This site asks a binder to satisfy opposite charges while covering the nonpolar surface between them. The target, a DUF2384 domain-containing protein from an Acidiferrobacteraceae bacterium, presents arginines, a glutamate and neighbouring aspartates around a patch of tyrosine and leucine. Every structure and outcome here is computed, and no binding has been measured.

Target sequence: MHYISVESCRSPEQLTRAVLQVSEMLGMYRAELARVLGLQCGDIGTLLNDKQYLKPDTEAWQQARSFIDFYQILYKRMDGKEPEICHWLRSDNADLKGVPLLLMVDDGQLPRVRQYLLKQTRSSQ

Starting 66-residue minibinder: MRAIRKAFKEVFKEYPEYRNKYSLLEDTEYIPDEEKEGLYERHGGRLLRRRPEIKRLFYKYLRKYQ

Structure prediction before any mutation:
């Protein structure tokens, strides 16, 4: 599993490739990524085939940046260990009262899940 | 896979309030069949576990379409 920084994603092409790579590394389906970005599945297909890139000043752009930022936080917390990252995403979390991956996809709670990780990081200091 | 999709479509007819939240379970032409199965397991199972009345309805339709 590779570290990806949202700060290294300055162009539409860079951000698009980064969000697709993060989605693949996390084992997400196209429909799940579409829901996180506020897109349709057909739109994900156009990104995968390099027919289009994410555009600045769109909801999808902001969601993609937030999603990569969430991945960076999770990556750092788990020391980049893919089994631990993927397990955490799919396991019921008592504090969040749900499965983190499903909370982000089904319930649109990416900001809540991200904030939860940030609060735990501050507590450990 | 076709029976599971048909069963969820029937459930969403009776419970339209879940369609918006779980719209990713509807048929899409651009998704490989393997992903569709995974989506139903991951997201559909969550809905059924949380709502026993929906689970009973789902399995009623599932038997009908098998």
């Amino acid at each position: 599993m590779h570290y990806i920084s949202v700060e290294s994603c300055r162009s539409p092409e860079q951000l698009t490739r980064a969000v697709l790579q993060v989605s693949e590394m996390l084992g997400m389906y196209r429909a799940e990524l579409a829901r996180v970005l506020g897109l349709q599945c057909g739109d994900i297909g156009t990104l995968l085939n390099d027919k289009q890139y994410l555009k600045p000043d769109t909801e999808a752009w902001q969601q993609a940046r937030s999603f990569i930022d969430f991945y960076q936080i999770l990556y750092k917390r788990m020391d980049g260990k893919e089994p631990e990252i993927c397990h955490w995403l799919r396991s019921d979390n008592a504090d969040l009262k749900g499965v983190p991956l499903l909370l982000m996809v089904d319930d649109g709670q990416l900001p809540r899940v991200r904030q939860y990780l940030l609060k735990q990081t501050r507590s450990s200091q | 896979m076709r029976a599971i999709r048909k069963a969820f479509k029937e459930v969403f007819k009776e419970y339209p309030e879940y369609r918006n939240k779980y719209s990713l379970l509807e048929d899409t032409e651009y998704i490989p069949d393997e992903e569709k199965e995974g989506l139903y397991e991951r997201h559909g199972g969550r809905l059924l576990r949380r709502r026993p009345e929906i689970k009973r309805l789902f399995y009623k339709y599932l038997r009908k379409y098998q």

The binder's helix 3 runs from target Tyr29 and Arg30 across to Asp106 and Asp107. Helix 2 meets target Arg35 and the same aspartates, while the connecting loop rests on target Cys41 and Gly42. Each round modifies the baseline, the best design so far.

## Round 1: Positions 35 and 42

Glu35Asp + Arg42Asp pushes predicted binding sharply downward. In the baseline, binder Glu35 lies against target Tyr29 and engages both the backbone and the charge of Arg30. Binder Arg42, also in helix 3, covers target Tyr29, Leu101 and Leu102 and pairs with Glu32. The variant cannot be placed reliably. Shortened reach at 35 or charge repulsion at 42 could be responsible, and neither substitution is kept.

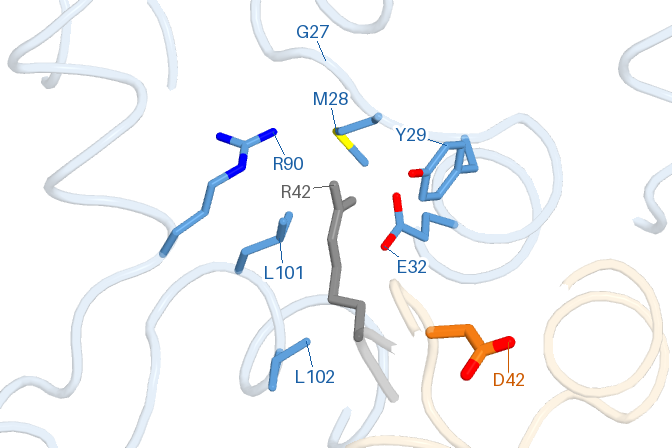
Arg42Asp overlaid on the baseline pose near target Tyr29, Glu32 and Arg90, with the old side chain gray, the new one orange and target residues blue. These views use one predicted model apiece and draw its polar contacts as dashes; the text counts only contacts that most of the models share.

## Round 2: Position 35

For Glu35Ile, the computed result is a large loss of binding relative to the baseline. Isoleucine's side chain can form neither the hydrogen bond nor the salt bridge to target Arg30, and no dependable complex emerges. Nonpolar bulk beside target Tyr29 appears insufficient, so Glu35 stays.

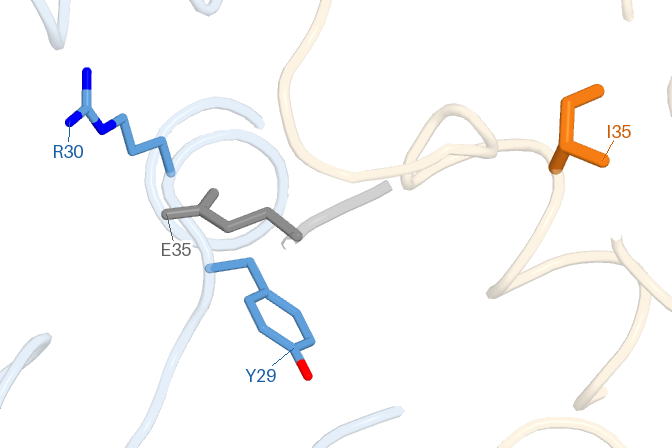
Glu35Ile overlaid on the baseline pose beside target Tyr29 and Arg30.

## Round 3: Position 42

Applied to the baseline, Arg42Ile strongly disfavors modelled binding. The binder's placement becomes uncertain, and Arg42 is retained. Arginine probably suits this spot because its long stem covers nonpolar surface while its charged tip meets target Glu32. Isoleucine offers only a shorter, uncharged branch.

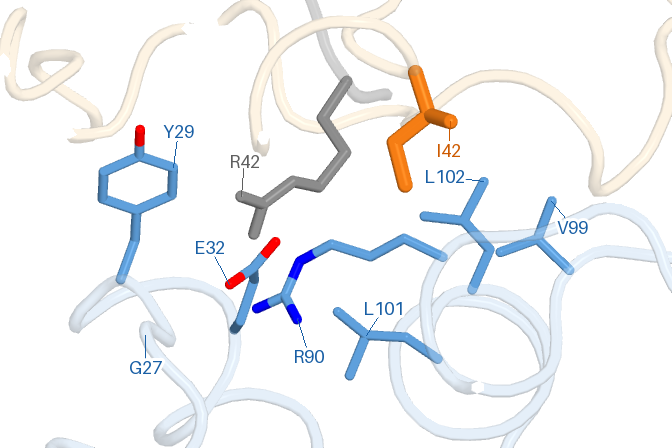
Arg42Ile with target Tyr29, Glu32, Leu101 and Leu102.

## Round 4: Position 38

The predicted verdict on Gly38Tyr is a severely impaired binder. Binder Gly38, in helix 3, only grazes target Tyr29, and the variant has no well-defined fit. A plausible reading is that glycine lets the helix approach closely, leaving no room for a ring. Glycine stays.

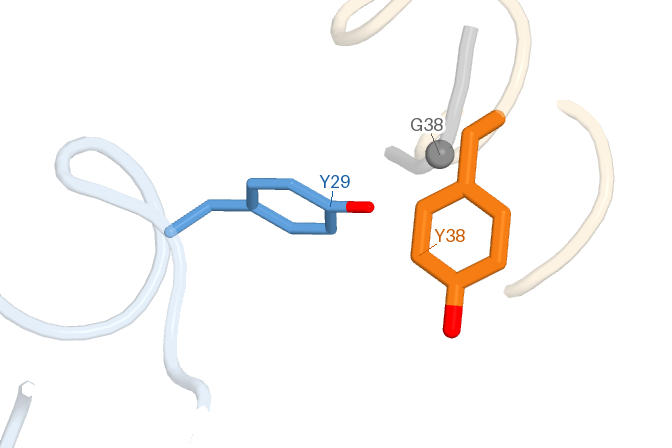
Gly38Tyr beside target Tyr29.

## Round 5: Positions 30 and 37

Tyr30His + Glu37Lys moves predicted binding upward and becomes the baseline. In the binder's loop, Tyr30 rests on target Gly42, whereas His30 only brushes target Arg30. Position 37, in helix 3, has no lasting target contact before or after its charge reversal. The contacts do not explain the gain, and neither substitution can claim it alone.

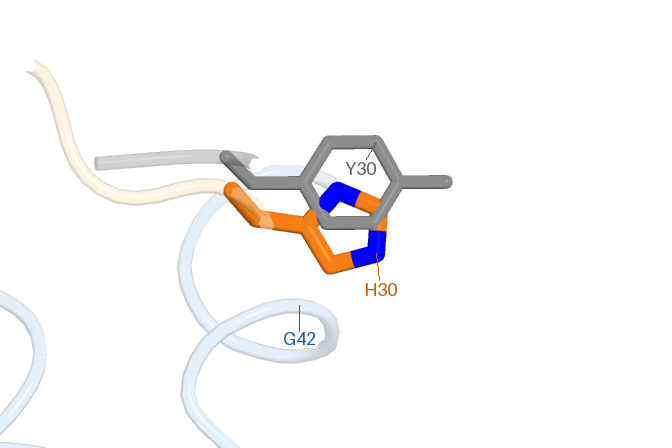
Tyr30His beside target Gly42.

## Round 6: Positions 21 and 30

With Lys21His + His30Trp, the result is a large loss in expected binding. Binder Lys21, in helix 2, makes a backbone hydrogen bond to target Arg35, lies against Asp106 and pairs with Asp107. His21 merely skims those residues, while Trp30 settles on target Cys41. Removing a positive charge from the acidic patch is a possible cause, though the bulky tryptophan may contribute. Both are dropped.

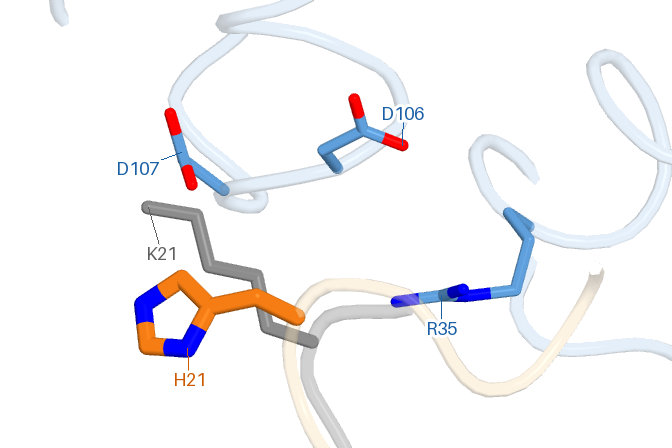
Lys21His with target Arg35, Asp106 and Asp107.

## Round 7: Positions 30 and 38

On the baseline, His30Tyr + Gly38Arg heavily disfavors predicted binding and is discarded. Light contacts with target Arg30 and Tyr29, respectively, give way to an uncertain placement. Since the starting design accommodates Tyr30, suspicion falls on crowding at position 38. That would agree with round 4, although arginine is not tested alone.

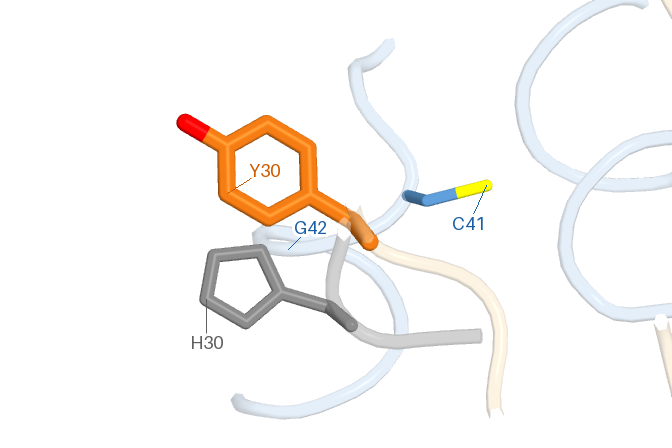
His30Tyr near target Cys41 and Gly42.

## Round 8: Positions 23, 24, 35 and 45

For Ser23Glu + Leu24Ala + Glu35Gln + Gly45Lys, the computed verdict is an improved binder, and all four carry forward. In helix 2, Ser23 hydrogen-bonds to target Arg35 and Leu24 leans on it. Glu23 instead lies along target Gln40 and Cys41, bonding to the Cys41 backbone, while Ala24 makes only glancing contact. In helix 3, Gln35 keeps the packing on target Tyr29 and the hydrogen bond to the Arg30 backbone but gives up the salt bridge. Position 45 makes no steady contact either way.

Elsewhere, binder Lys21 trades its salt bridge with target Asp107 for a hydrogen bond to the Asp106 backbone, and binder His30 engages target Arg30 and Cys41. Binder Tyr22 and Leu39 ease away from target Asp106 and Glu32, respectively. The new backbone hydrogen bonds may outweigh these losses, but the gain belongs to the set.

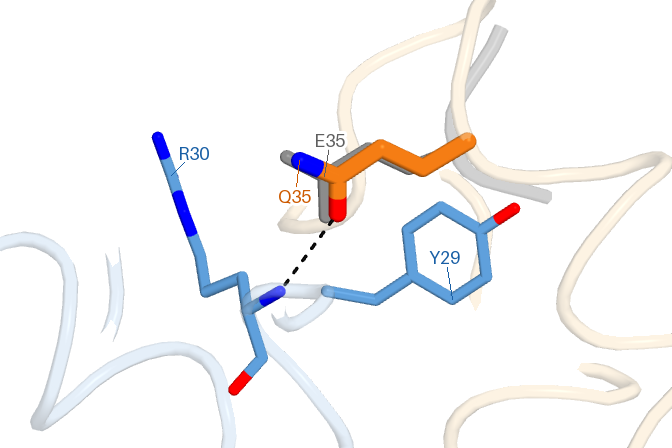
Glu35Gln with target Tyr29 and Arg30.

## Round 9: Position 39

Leu39Tyr pushes modelled binding upward and joins the baseline. The helix 3 leucine covers target Tyr29 and Ala31, and tyrosine extends that coverage to Glu32. Binder Asn20 and Glu23 also gain hydrogen bonds to target Gln40, and binder Ile31 closes against target Arg30. A broad ring with a polar edge seems to suit this partly charged surface and may help seat the rest of the interface.

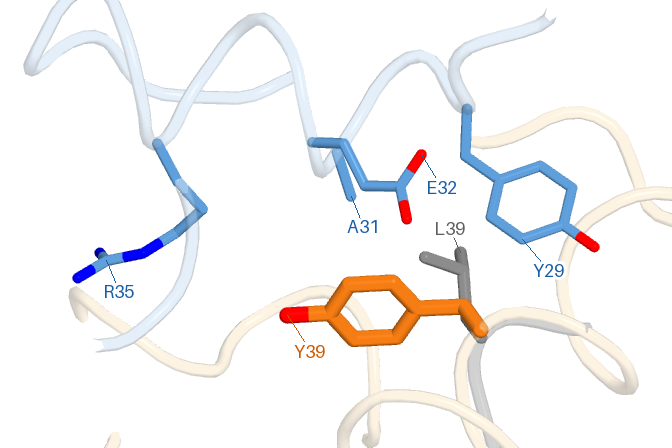
Leu39Tyr with target Tyr29, Ala31, Glu32 and Arg35.

## Round 10: Position 35

For Gln35Thr, predicted binding shows a large loss relative to the baseline. Glutamine reaches past target Tyr29 to the Arg30 backbone, whereas the variant finds no reliable fit. Threonine can form hydrogen bonds but is short and, like isoleucine, branched near the main chain. This suggests that polarity needs reach here, and Gln35 stays.

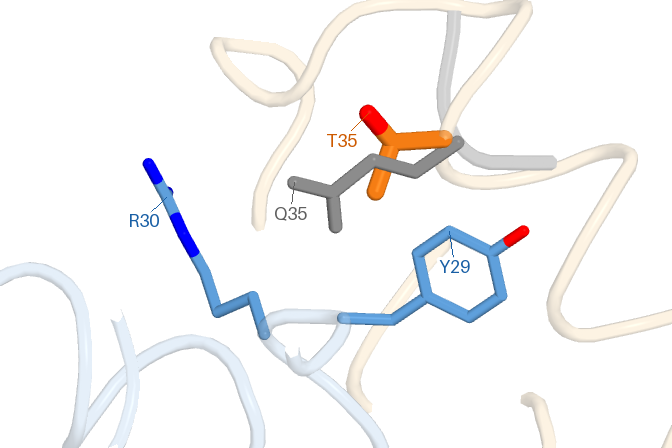
Gln35Thr overlaid on the baseline pose beside target Tyr29 and Arg30.

## Round 11: Position 22

Applied to the baseline, Tyr22His strongly disfavors computed binding and is not kept. Binder Tyr22, in helix 2, has only a faint contact with target Asp106, yet the variant cannot be positioned with confidence. That contact does not explain so large an effect; the ring may instead support the binder's own fold.

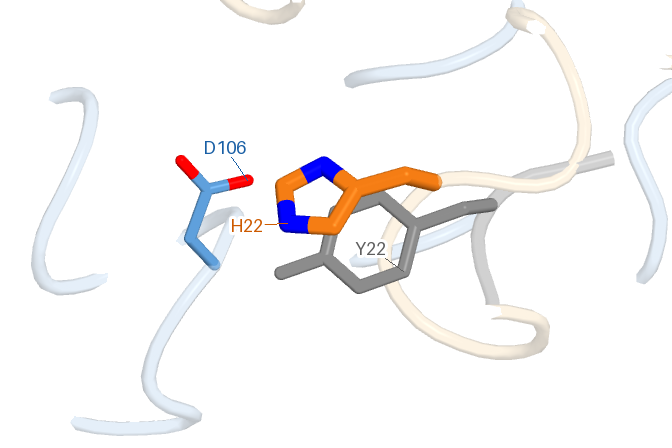
Tyr22His beside target Asp106.

## Round 12: Position 35

The predicted verdict on Gln35Glu is a roughly equivalent binder, so the baseline keeps glutamine. Both side chains lie against target Tyr29 and hydrogen-bond to the Arg30 backbone, and the original salt bridge does not return. Binder Asn20 loses its bond to target Gln40 at no evident cost. Length and hydrogen bonding appear to matter more than charge at position 35.

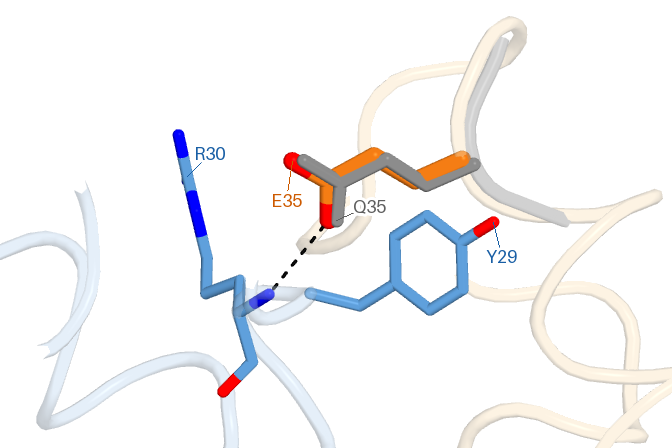
Gln35Glu with target Tyr29 and Arg30.

## Round 13: Position 46

Arg46Gly moves expected binding downward and is set aside. Binder Arg46, in helix 3, lies over target Leu102 and forms salt bridges with Asp106 and Asp107, none of which glycine replaces. Binder Arg50 also loses its pairing with target Asp107, and Asn20 and Glu23 their bonds to target Gln40. Arginine probably matches this acidic, partly nonpolar patch while steadying more distant contacts.

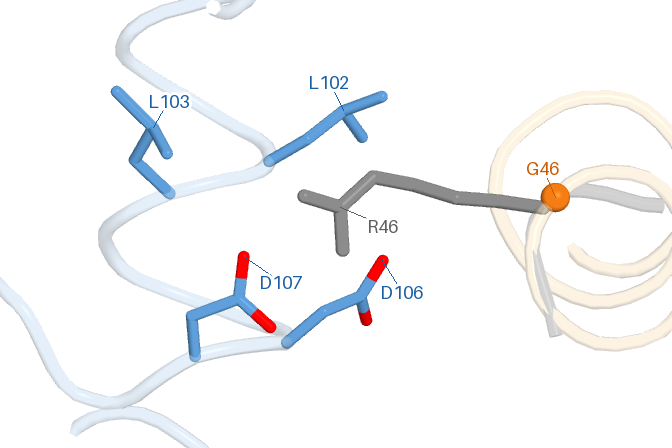
Arg46Gly with target Leu102, Leu103, Asp106 and Asp107.

## Round 14: Position 31

With Ile31Leu, the modelled result is a large loss of binding. Ile31, in the binder's loop, nestles against target Arg30, Ala31 and Cys41, while the leucine variant has no trustworthy placement. The two side chains share size and hydrophobicity, so branching probably matters, either for the fit or for the loop's shape. Isoleucine remains.

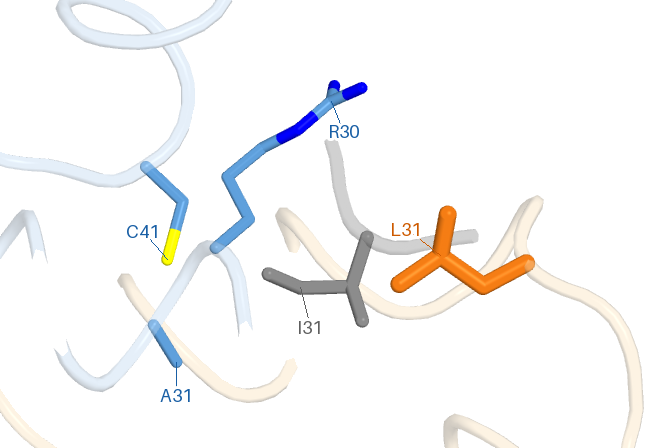
Ile31Leu overlaid on the baseline pose near target Arg30, Ala31 and Cys41.

## Round 15: Position 20

On the baseline, Asn20Thr sharply disfavors predicted binding and is dropped. Binder Asn20 bonds to target Gln40 through its backbone, and the variant yields no convincing complex. That bond is a poor explanation, since round 12 loses it harmlessly. Threonine's branching may instead disturb the local conformation of helix 2.

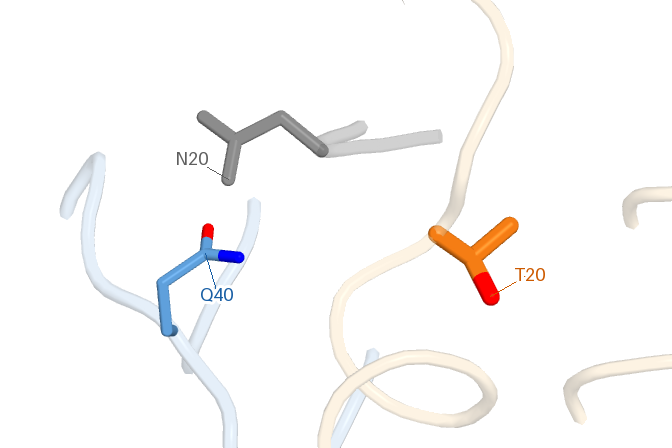
Asn20Thr overlaid on the baseline pose beside target Gln40.

## Round 16: Positions 24, 32, 39 and 42

For Ala24Tyr + Pro32Tyr + Tyr39Ile + Arg42Tyr, the computed verdict is a greatly impaired binder, and the baseline stands. Beforehand, binder Ala24 grazes target Ala31 and Cys41, the loop's Pro32 rests on target Arg30, and Tyr39 and Arg42 both meet target Tyr29 and Glu32. Afterward, the placement is unresolved. Added bulk, a looser loop, reduced packing or the missing positive charge could each contribute.

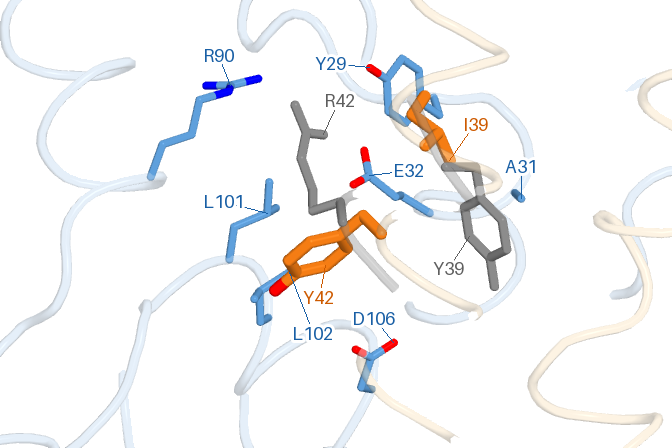
Arg42Tyr and Tyr39Ile overlaid on the baseline pose near target Tyr29, Ala31, Glu32, Leu101 and Leu102.

## What the target favors

The best design overall is the one from round 9, with predicted binding far better than the start and a confidently modelled interface. It carries Ser23Glu + Leu24Ala + Tyr30His + Glu35Gln + Glu37Lys + Leu39Tyr + Gly45Lys.

Final sequence: MRAIRKAFKEVFKEYPEYRNKYEALEDTEHIPDEQKKGYYERHGKRLLRRRPEIKRLFYKYLRKYQ

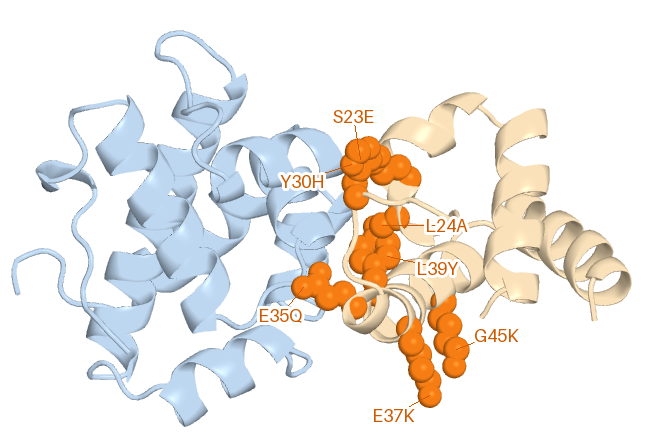
The whole final complex, with the target pale blue, the binder pale orange and side chains that differ from the start as orange spheres.

Along binder helix 3, the predictions favor glutamine or glutamate at 35 to reach the target's Arg30 backbone, and tyrosine at 39 to cover target Tyr29, Ala31 and Glu32. They favor arginines at 42 and 46, which cross target leucines to pair with Glu32 and with Asp106 and Asp107, respectively. Binder His43 and Arg50 also engage these acidic residues but are untested.

In the binder's loop and helix 2, the predictions favor keeping Ile31, Asn20, Tyr22 and probably Lys21. Glu23 and His30 both contact target Cys41, although their support comes only from combined substitutions. The changes to avoid are short or branched side chains at 35, bulk at 38 and removal of the arginines at 42 or 46. Even mild-looking substitutions at 20, 22 and 31 carry a large predicted cost.